Scientist: A glutamate stands on a helix of our target, with an arginine one turn along and acidic residues on either side. The protein is the tail assembly chaperone of Kitasatospora cheerisanensis KCTC 2395, possibly just one domain, and the binder is an antibody Fv.

The target sequence is MTNTPVSLAGLMQEAEQTYTGLPIELRAGGTATLLNPVMLDDETREHAVELMAALDAADGTSIGDQVDAVRTALVSVADDQDAVHEEIRDWPVPALLLVLQHYMKAVQLGEASSSSS

The starting design is VH: DVQLQESGPSLVKPSQTLSLTCSVTGDSITSGRWSWIRKFPGNRLEYMGYVRFRGNIYYNPSLKSRISITRDTSKNQYYLDLNSVTTEDTATYYCANNNNRYWGQGTLVTVSA VL: DIVLTQSPATLSVTPGNSVSLSCRASQSVWFILHWYQQKSHESPRLLIKYGILRVSGIPSRFRGRGRGTRFRLSINSVETEDFGMYFCQQDLSDPLTFGGGTKLEIK

The two are predicted to dock like this:
Amino acid sequence: MTNTPVSLAGLMQEAEQTYTGLPIELRAGGTATLLNPVMLDDETREHAVELMAALDAADGTSIGDQVDAVRTALVSVADDQDAVHEEIRDWPVPALLLVLQHYMKAVQLGEASSSSS
Amino acid sequence: DVQLQESGPSLVKPSQTLSLTCSVTGDSITSGRWSWIRKFPGNRLEYMGYVRFRGNIYYNPSLKSRISITRDTSKNQYYLDLNSVTTEDTATYYCANNNNRYWGQGTLVTVSA
Amino acid sequence: DIVLTQSPATLSVTPGNSVSLSCRASQSVWFILHWYQQKSHESPRLLIKYGILRVSGIPSRFRGRGRGTRFRLSINSVETEDFGMYFCQQDLSDPLTFGGGTKLEIK
């Protein structure tokens, strides 16, 4: 028996299980996923990376601007941007900061997880 | 497929209440955001307000003392009441879903004596 | 309120040529901005959401770009079916607001 050939469809199914994101429960029912950046198309990924970098550079701005930037960054990585936008639109600040923290950890955007702290 | 349809009077007298119904099929109004938007003569659009998945309601402050948005989840309908109308409220009124992907056909409401 | 200023108010173009429509926000809306088309006697049609994402079924000749306060909608090789009104709308901050529109008309 020879090895089964790989297919794009099969590889993309494997990629979805390999490059996991952070699922979010929706109060309206169901879930949406804050995707791993590798699962985004190129233009959307570039946009999301710029937004995440802007969050780091925005220290010292008003709390309202920082919160809007966090919401925008989370929406940018969502598989269902409409659902996530509507879900988190009224989230309190602590929830937004914590979900961002959980997202960064889940997708391993820093190299610390690969180095073992 | 999601479908929205506005219904209500096409003519309302000044000082009366404009009442419209949006009937929704193909999706539940208990998920997402369900909006009322109007278009004035001269092509100006105004976002009047919306109801969200838990029943939270937002009203545009320019209308807050006059506007009421309600829903009946058992009928899958949501409603607009606009009190104390004037001729400046003459517009085409639309209902639209959360993404504004799906819009009703719109209903022209004329306010005149 | 976030004011969206669209320019030009009217844009005349010969079919086959390309155009770019502008929307400027009075304060940053990040990328939470949507574009609509409205033809005579029709409801608005969502074209682009979140600055860059074409809605399913929208032709690839429509392209959105921008973030922050400056946004553009490009239409490459305008077709006769593209004539009508175009509106931008910000969805970041209540009250949600629309631009004044750009009328795209045949030259």
């Amino acid at each position: 028996m020879t090895n089964t050939p790989v297919s794009l469809a099969g590889l993309m199914q494997e990629a979805e299980q390999t490059y996991t994101g952070l699922p979010i429960e929706l109060r309206a029912g169901g879930t949406a996923t804050l995707l791993n950046p590798v699962m985004l198309d190129d233009e959307t990924r570039e946009h999301a990376v710029e937004l995440m970098a802007a969050l780091d550079a925005a220290d010292g701005t008003s709390i309202g601007d920082q919160v809007d930037a966090v919401r925008t960054a989370l929406v940018s990585v969502a598989d269902d941007q409409d659902a996530v936008h509507e879900e988190i639109r009224d989230w309190p600040v602590p929830a937004l900061l914590l979900v961002l923290q959980h997202y960064m950890k889940a997708v391993q955007l820093g190299e610390a997880s690969s180095s073992s702290s | 497929d999601v479908q929205l349809q506005e219904s209500g009077p096409s003519l309302v007298k000044p000082s009366q209440t404009l009442s419209l119904t949006c009937s929704v099929t193909g999706d539940s109004i208990t998920s997402g955001r369900w909006s009322w938007i109007r278009k004035f003569p001269g092509n100006r659009l105004e976002y009047m307000g919306y109801v969200r998945f838990r029943g939270n309601i937002y009203y545009n402050p320019s209308l807050k003392s006059r506007i009421s948005i309600t829903r009946d989840t058992s009928k899958n309908q949501y409603y607009l009441d606009l009190n104390s109308v004037t001729t400046e409220d003459t517009a085409t009124y639309y209902c639209a879903n959360n993404n504004n992907r799906y819009w009703g056909q719109g209903t022209l409401v004329t306010v005149s004596a | 309120d976030i004011v969206l200023t669209q320019s030009p108010a009217t844009l005349s173009v010969t079919p086959g040529n390309s155009v770019s429509l502008s929307c400027r926000a009075s304060q940053s809306v990040w990328f939470i901005l949507h574009w609509y088309q409205q033809k005579s006697h029709e409801s608005p049609r969502l074209l682009i959401k979140y600055g860059i994402l074409r809605v399913s079924g929208i032709p690839s000749r429509f392209r959105g770009r921008g973030r922050g306060t400056r946004f553009r909608l490009s239409i490459n090789s305008v077709e006769t079916e593209d004539f009508g009104m175009y509106f931008c709308q910000q969805d970041l901050s209540d009250p949600l607001t629309f631009g004044g529109g750009t009328k795209l008309e045949i030259k």

Colleague: That is target E86, with R89, D82 and D90 nearby, numbering each chain sequentially. Nothing here is measured: all structures and outcomes come from a prediction model. Each step edits the incumbent, the best design so far, and is compared with it.

Scientist: Before I put light F31I and light Y50K on the order sheet, do they hurt binding?

Colleague: Yes, predicted binding suffers badly. Light F31 lies against target H47, L51, T72, V75 and S76, while light Y50 rests on Q81, D82 and H85 and hydrogen-bonds to D82. With both rings gone, no reliable pose emerges, and neither edit can be blamed alone.

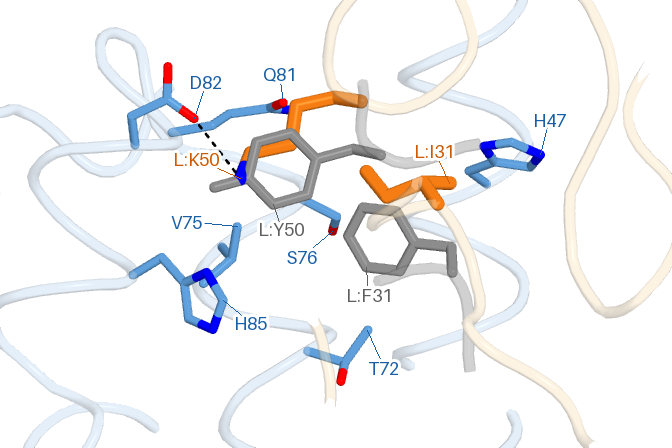
Light F31I and Y50K near target H47, T72, D82 and H85, with old side chains gray, new ones orange and target residues blue. The close-ups each come from a single predicted structure, whose polar contacts are dashed; the text goes by what most predictions agree on, which may be fewer bonds.

Scientist: Does heavy R33Y reduce affinity?

Colleague: Yes, predicted affinity falls sharply. Heavy R33, in CDR-H1, forms a salt bridge with target E86. Tyrosine leaves the binder without a dependable pose, so that charge pairing probably outweighs any repulsion from target R89.

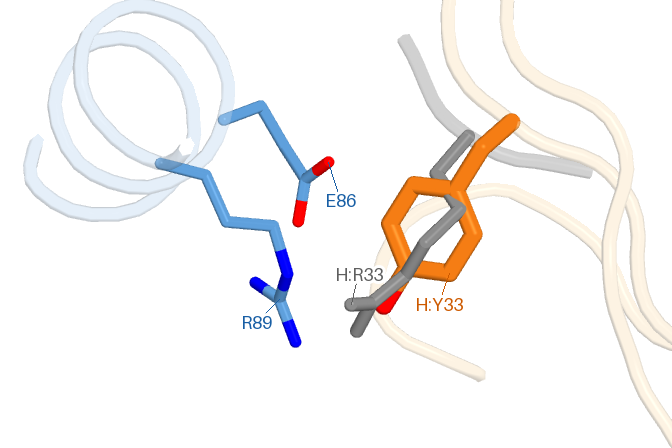
Heavy R33Y beside target E86 and R89.

Scientist: Statement: heavy R54E with light Y50K would impair recognition. True?

Colleague: True, predicted recognition is severely impaired. Heavy R54 touches target R27, so glutamate might seem a better partner, but light Y50 also gives up its ring beside target D82. The pose becomes uncertain, leaving no contacts to separate the effects.

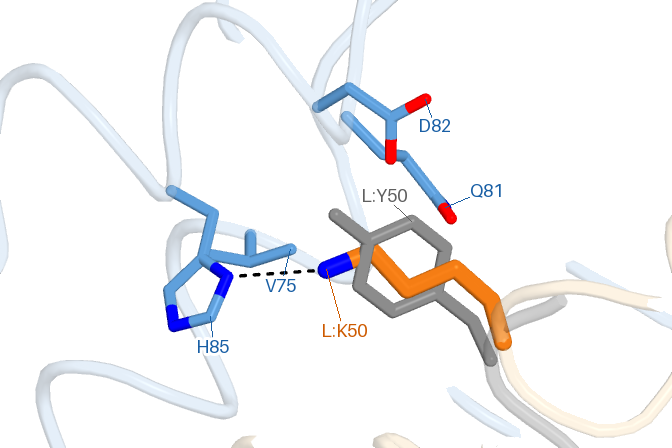
Light Y50K among target V75, Q81, D82 and H85.

Scientist: True or false: heavy R52N makes a weaker binder.

Colleague: True, it is predicted to be much weaker. Heavy R52, in CDR-H2, forms salt bridges with target E86 and D90 and hydrogen-bonds to the E86 backbone. No trustworthy pose survives, presumably because asparagine lacks the reach and charge.

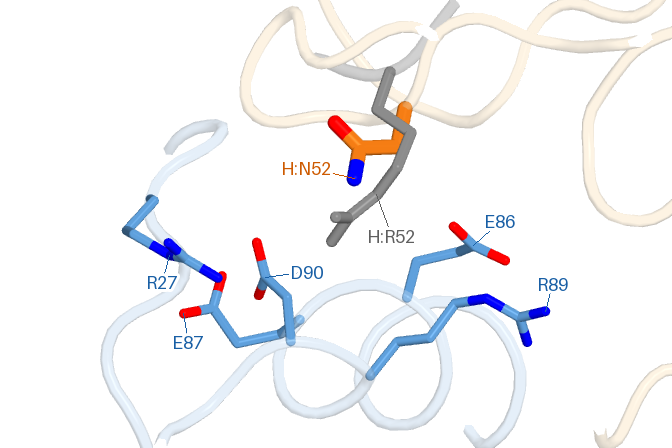
Heavy R52N, laid onto the earlier design's pose, near target E86 and D90.

Scientist: Before I order heavy R52K and F53R with light I52N and S93N, do they hurt binding?

Colleague: Yes, modelled binding suffers heavily, with no settled pose. Lysine keeps the charge at heavy 52, but heavy F53 leans on target R27 and A28, where arginine could be repelled. Light I52 touches target E43, and light S93 has no lasting contact. Any of these edits could contribute.

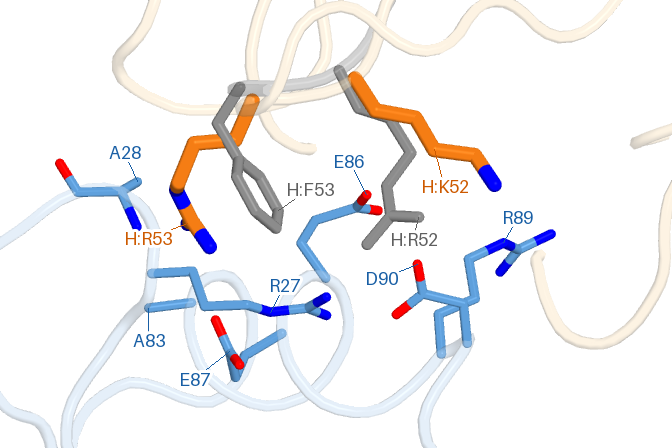
Heavy R52K and F53R, laid onto the earlier design's pose, near target R27, A28, E86 and D90.

Scientist: Does heavy R54N reduce affinity?

Colleague: No, predicted affinity stays about level, so the starting design remains the incumbent. Asparagine removes the like charge beside target R27 but only grazes R27 and D90. Heavy N56 gains a hydrogen bond to target D90, while heavy R33 loses packing on E86. The arginine seems dispensable.

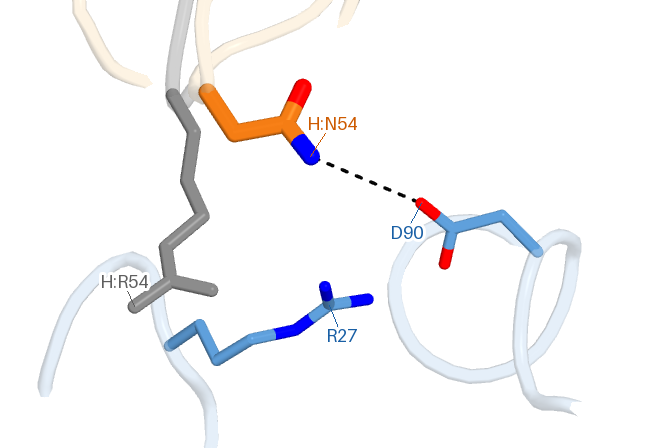
Heavy R54N near target R27 and D90.

Scientist: Statement: heavy R54E with light F31I, I52Y and L53H would impair recognition. True?

Colleague: Not true; predicted recognition improves, and this becomes the incumbent. Light Y52, in CDR-L2, spreads over target E43, T44 and H47, where isoleucine reaches only E43. Light I31 keeps just target L51 and T72, and light H53 brushes Q81. Heavy E54 trades a like charge at target R27 for one at D90, and light R67 loses its salt bridge to target E50. The tyrosine's broader contact may help, but no edit is isolated.

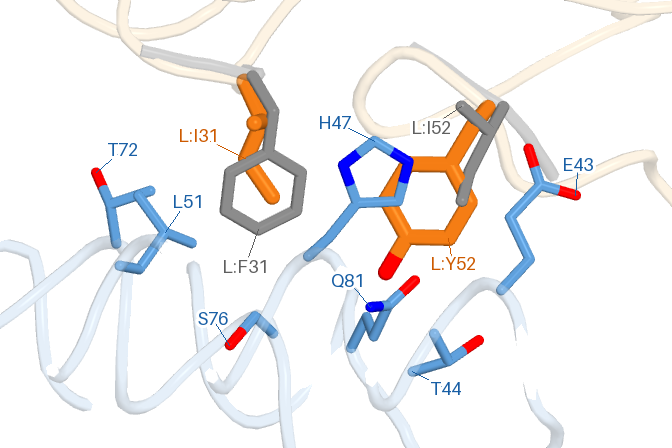
Light F31I and I52Y against target E43, T44, H47, L51 and T72.

Scientist: True or false: light Y50K alone makes this a weaker binder.

Colleague: False; predicted binding barely shifts, and the incumbent stays. Lysine keeps the tyrosine's contact with target V75, Q81 and H85, forms a salt bridge with D82 and hydrogen-bonds to H85. Losses elsewhere, including light I31 on target T72, may offset that. Given the earlier failures containing this edit, its effect seems to depend on the surrounding sequence.

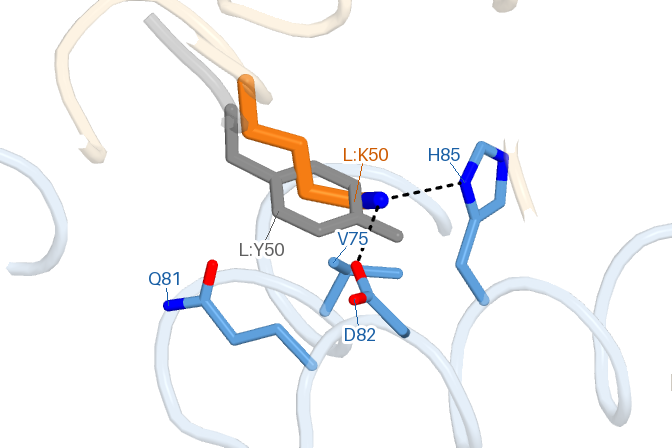
Light Y50K with target V75, Q81, D82 and H85.

Scientist: Before I order heavy R52Q and F53R, do they hurt binding?

Colleague: Yes, predicted binding drops steeply. Glutamine only skims target E86, losing the salt bridges to E86 and D90 and the backbone hydrogen bond. Heavy R53 keeps target A28 but loses the phenylalanine's contact with R27 and E86. The missing charge at heavy 52 is a likely cause, though not isolated here.

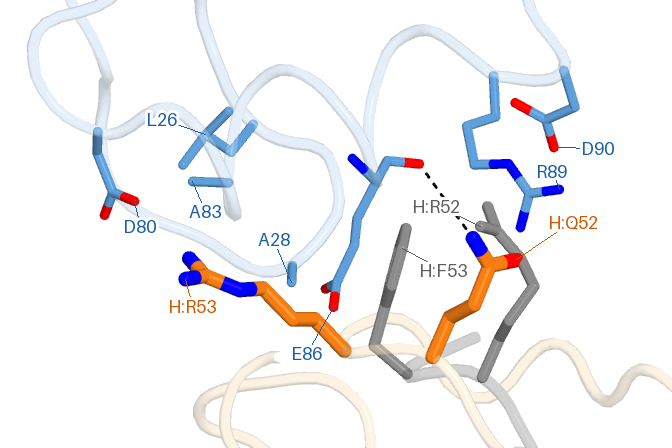
Heavy R52Q and F53R near target A28, E86 and D90.

Scientist: Does heavy R52E with F53Y reduce affinity?

Colleague: Yes, computed affinity is greatly reduced, and no convincing pose remains. Tyrosine preserves the ring that rests on target R27 and A28, so I suspect the glutamate, which would face the negative charges of target E86 and D90.

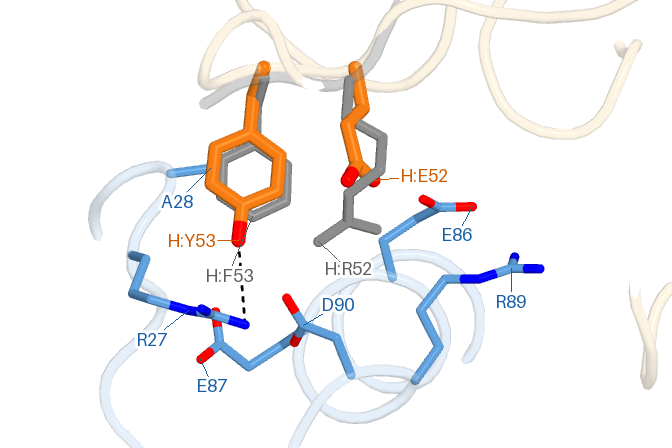
Heavy R52E and F53Y near target R27, A28, E86 and D90.

Scientist: Statement: light W30G would impair recognition. True?

Colleague: Not true; recognition is predicted to improve, and the edit carries forward. The CDR-L1 tryptophan covers target D68, A69 and T72, whereas glycine hardly reaches L51 and T72. Meanwhile light I32 gains contact with target V75, light Y52 hydrogen-bonds to T44, and heavy Y50 to R89, though light I31 loses T72. Perhaps removing bulk lets neighboring residues settle better.

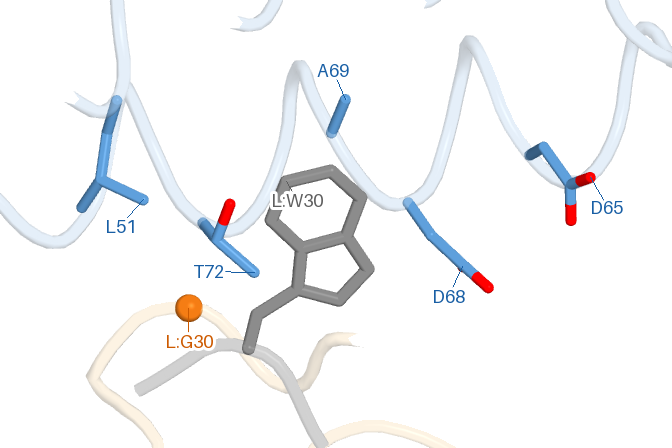
Light W30G near target L51, D68, A69 and T72.

Scientist: True or false: heavy R52K with N99M makes a weaker binder.

Colleague: False; modelled binding is about the same, so neither is kept. Lysine retains the salt bridge to target D90 and the hydrogen bond to the E86 backbone, but not the E86 salt bridge. In CDR-H3, methionine swaps a hydrogen bond to target D82 for packing on H85 and E86. A long cation apparently can serve at heavy 52, at least in this company.

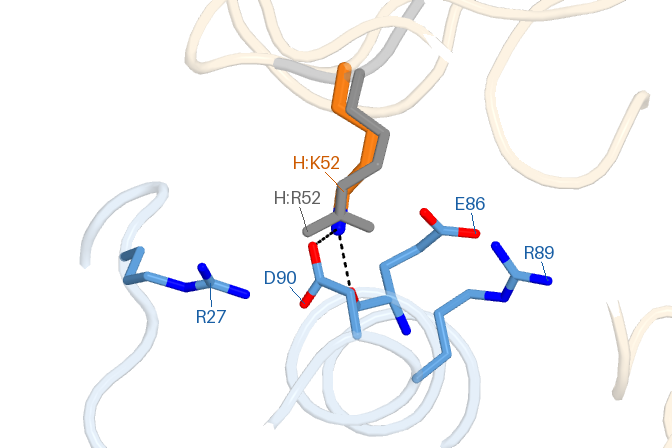
Heavy R52K near target R27, E86, R89 and D90.

Scientist: Before I order light I32L and D94W, do they hurt binding?

Colleague: No, the prediction is essentially neutral, and the incumbent holds. Leucine covers target T72, V75 and H85 just as isoleucine does. Tryptophan, in CDR-L3, gives up a salt bridge to target R89 and scarcely touches it. New hydrogen bonds from heavy Y50 to target E86 and heavy Y58 to D90 may compensate.

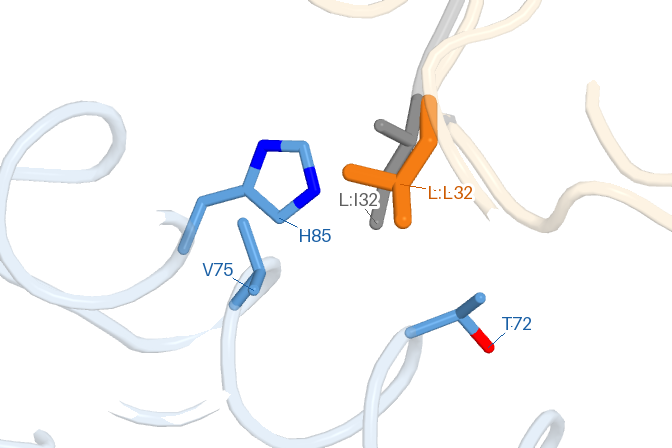
Light I32L against target T72, V75 and H85.

Scientist: Does heavy R52N and F53Y, together with light Y52I and H53L, reduce affinity?

Colleague: Yes, predicted affinity falls a long way. Heavy N52 makes no lasting contact, although heavy Y53 adds a hydrogen bond to target R27. Light I52 keeps target H47 but loses E43 and T44, and light L53 touches Q81 without the histidine's hydrogen bond. Heavy R52N is the main suspect, since it is also damaging alone.

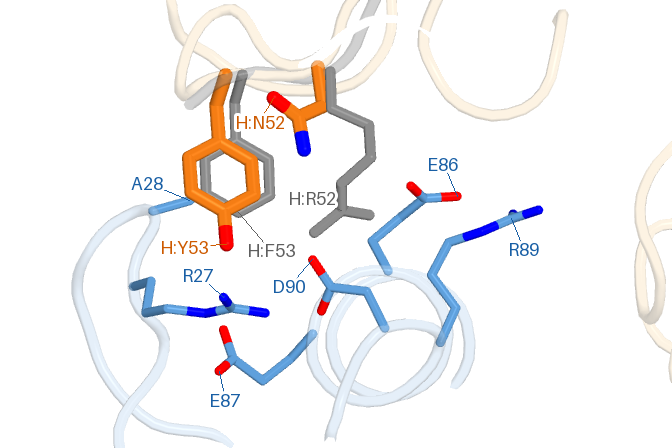
Heavy R52N and F53Y near target R27, A28, E86 and D90.

Scientist: Statement: light Y50K with H53R would impair recognition. True?

Colleague: Not true; predicted recognition improves, giving a new incumbent. Light K50 replaces a hydrogen bond to target D82 with a salt bridge and hydrogen-bonds to H85. Light R53 keeps the hydrogen bond to target Q81 and also packs against it, while heavy N99 loses its bond to D82. Positive charge plausibly suits this acidic surface. Lysine alone is neutral in an earlier incumbent, but arginine is never tried alone, so the pair shares the credit.

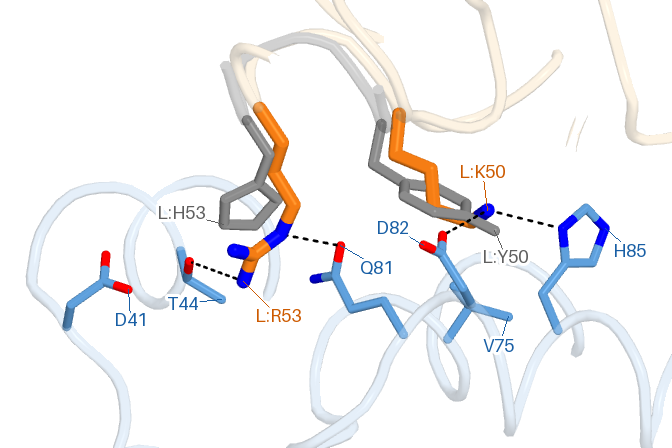
Light Y50K and H53R near target V75, Q81, D82 and H85.

Scientist: Which design is best overall?

Colleague: That one, carrying heavy R54E and light W30G, F31I, Y50K, I52Y and L53R relative to the start. It is predicted to bind far better than the starting design, with a confidently modelled interface.

Its sequence is VH: DVQLQESGPSLVKPSQTLSLTCSVTGDSITSGRWSWIRKFPGNRLEYMGYVRFEGNIYYNPSLKSRISITRDTSKNQYYLDLNSVTTEDTATYYCANNNNRYWGQGTLVTVSA VL: DIVLTQSPATLSVTPGNSVSLSCRASQSVGIILHWYQQKSHESPRLLIKKGYRRVSGIPSRFRGRGRGTRFRLSINSVETEDFGMYFCQQDLSDPLTFGGGTKLEIK

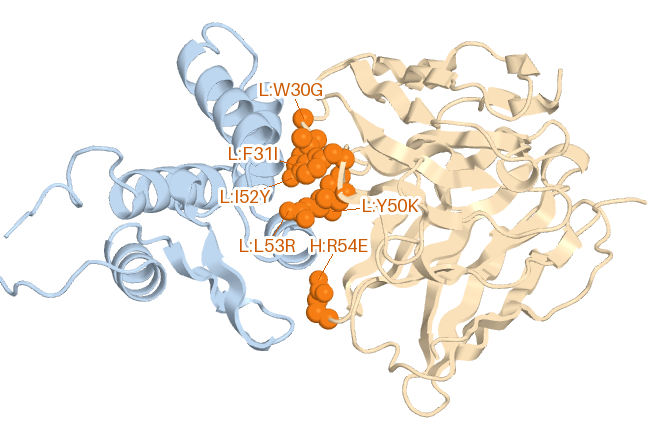
The whole final complex, with the target pale blue, the binder pale orange and side chains that differ from the start as orange spheres.

Scientist: So what does this target want from a binder?

Colleague: The predictions favor long, positive side chains facing its acidic residues: heavy R33 and R52 at target E86, and light K49 and K50 at target D82, with light R53 against Q81. Light D91 supplies the opposite charge for target R89. Aliphatic residues at light 31 and 32 suit the patch around target L51, T72 and V75. Aromatic rings fit at light 52, over target E43, T44 and H47, and at heavy 53, against R27 and A28. Heavy 54 and light 94 look tolerant.

The predictions argue against neutral or acidic residues at heavy 52, tyrosine at heavy 33, and tryptophan at light 30, where glycine does better. Avoid judging an edit apart from its background, too: light Y50K appears in losing, neutral and winning designs.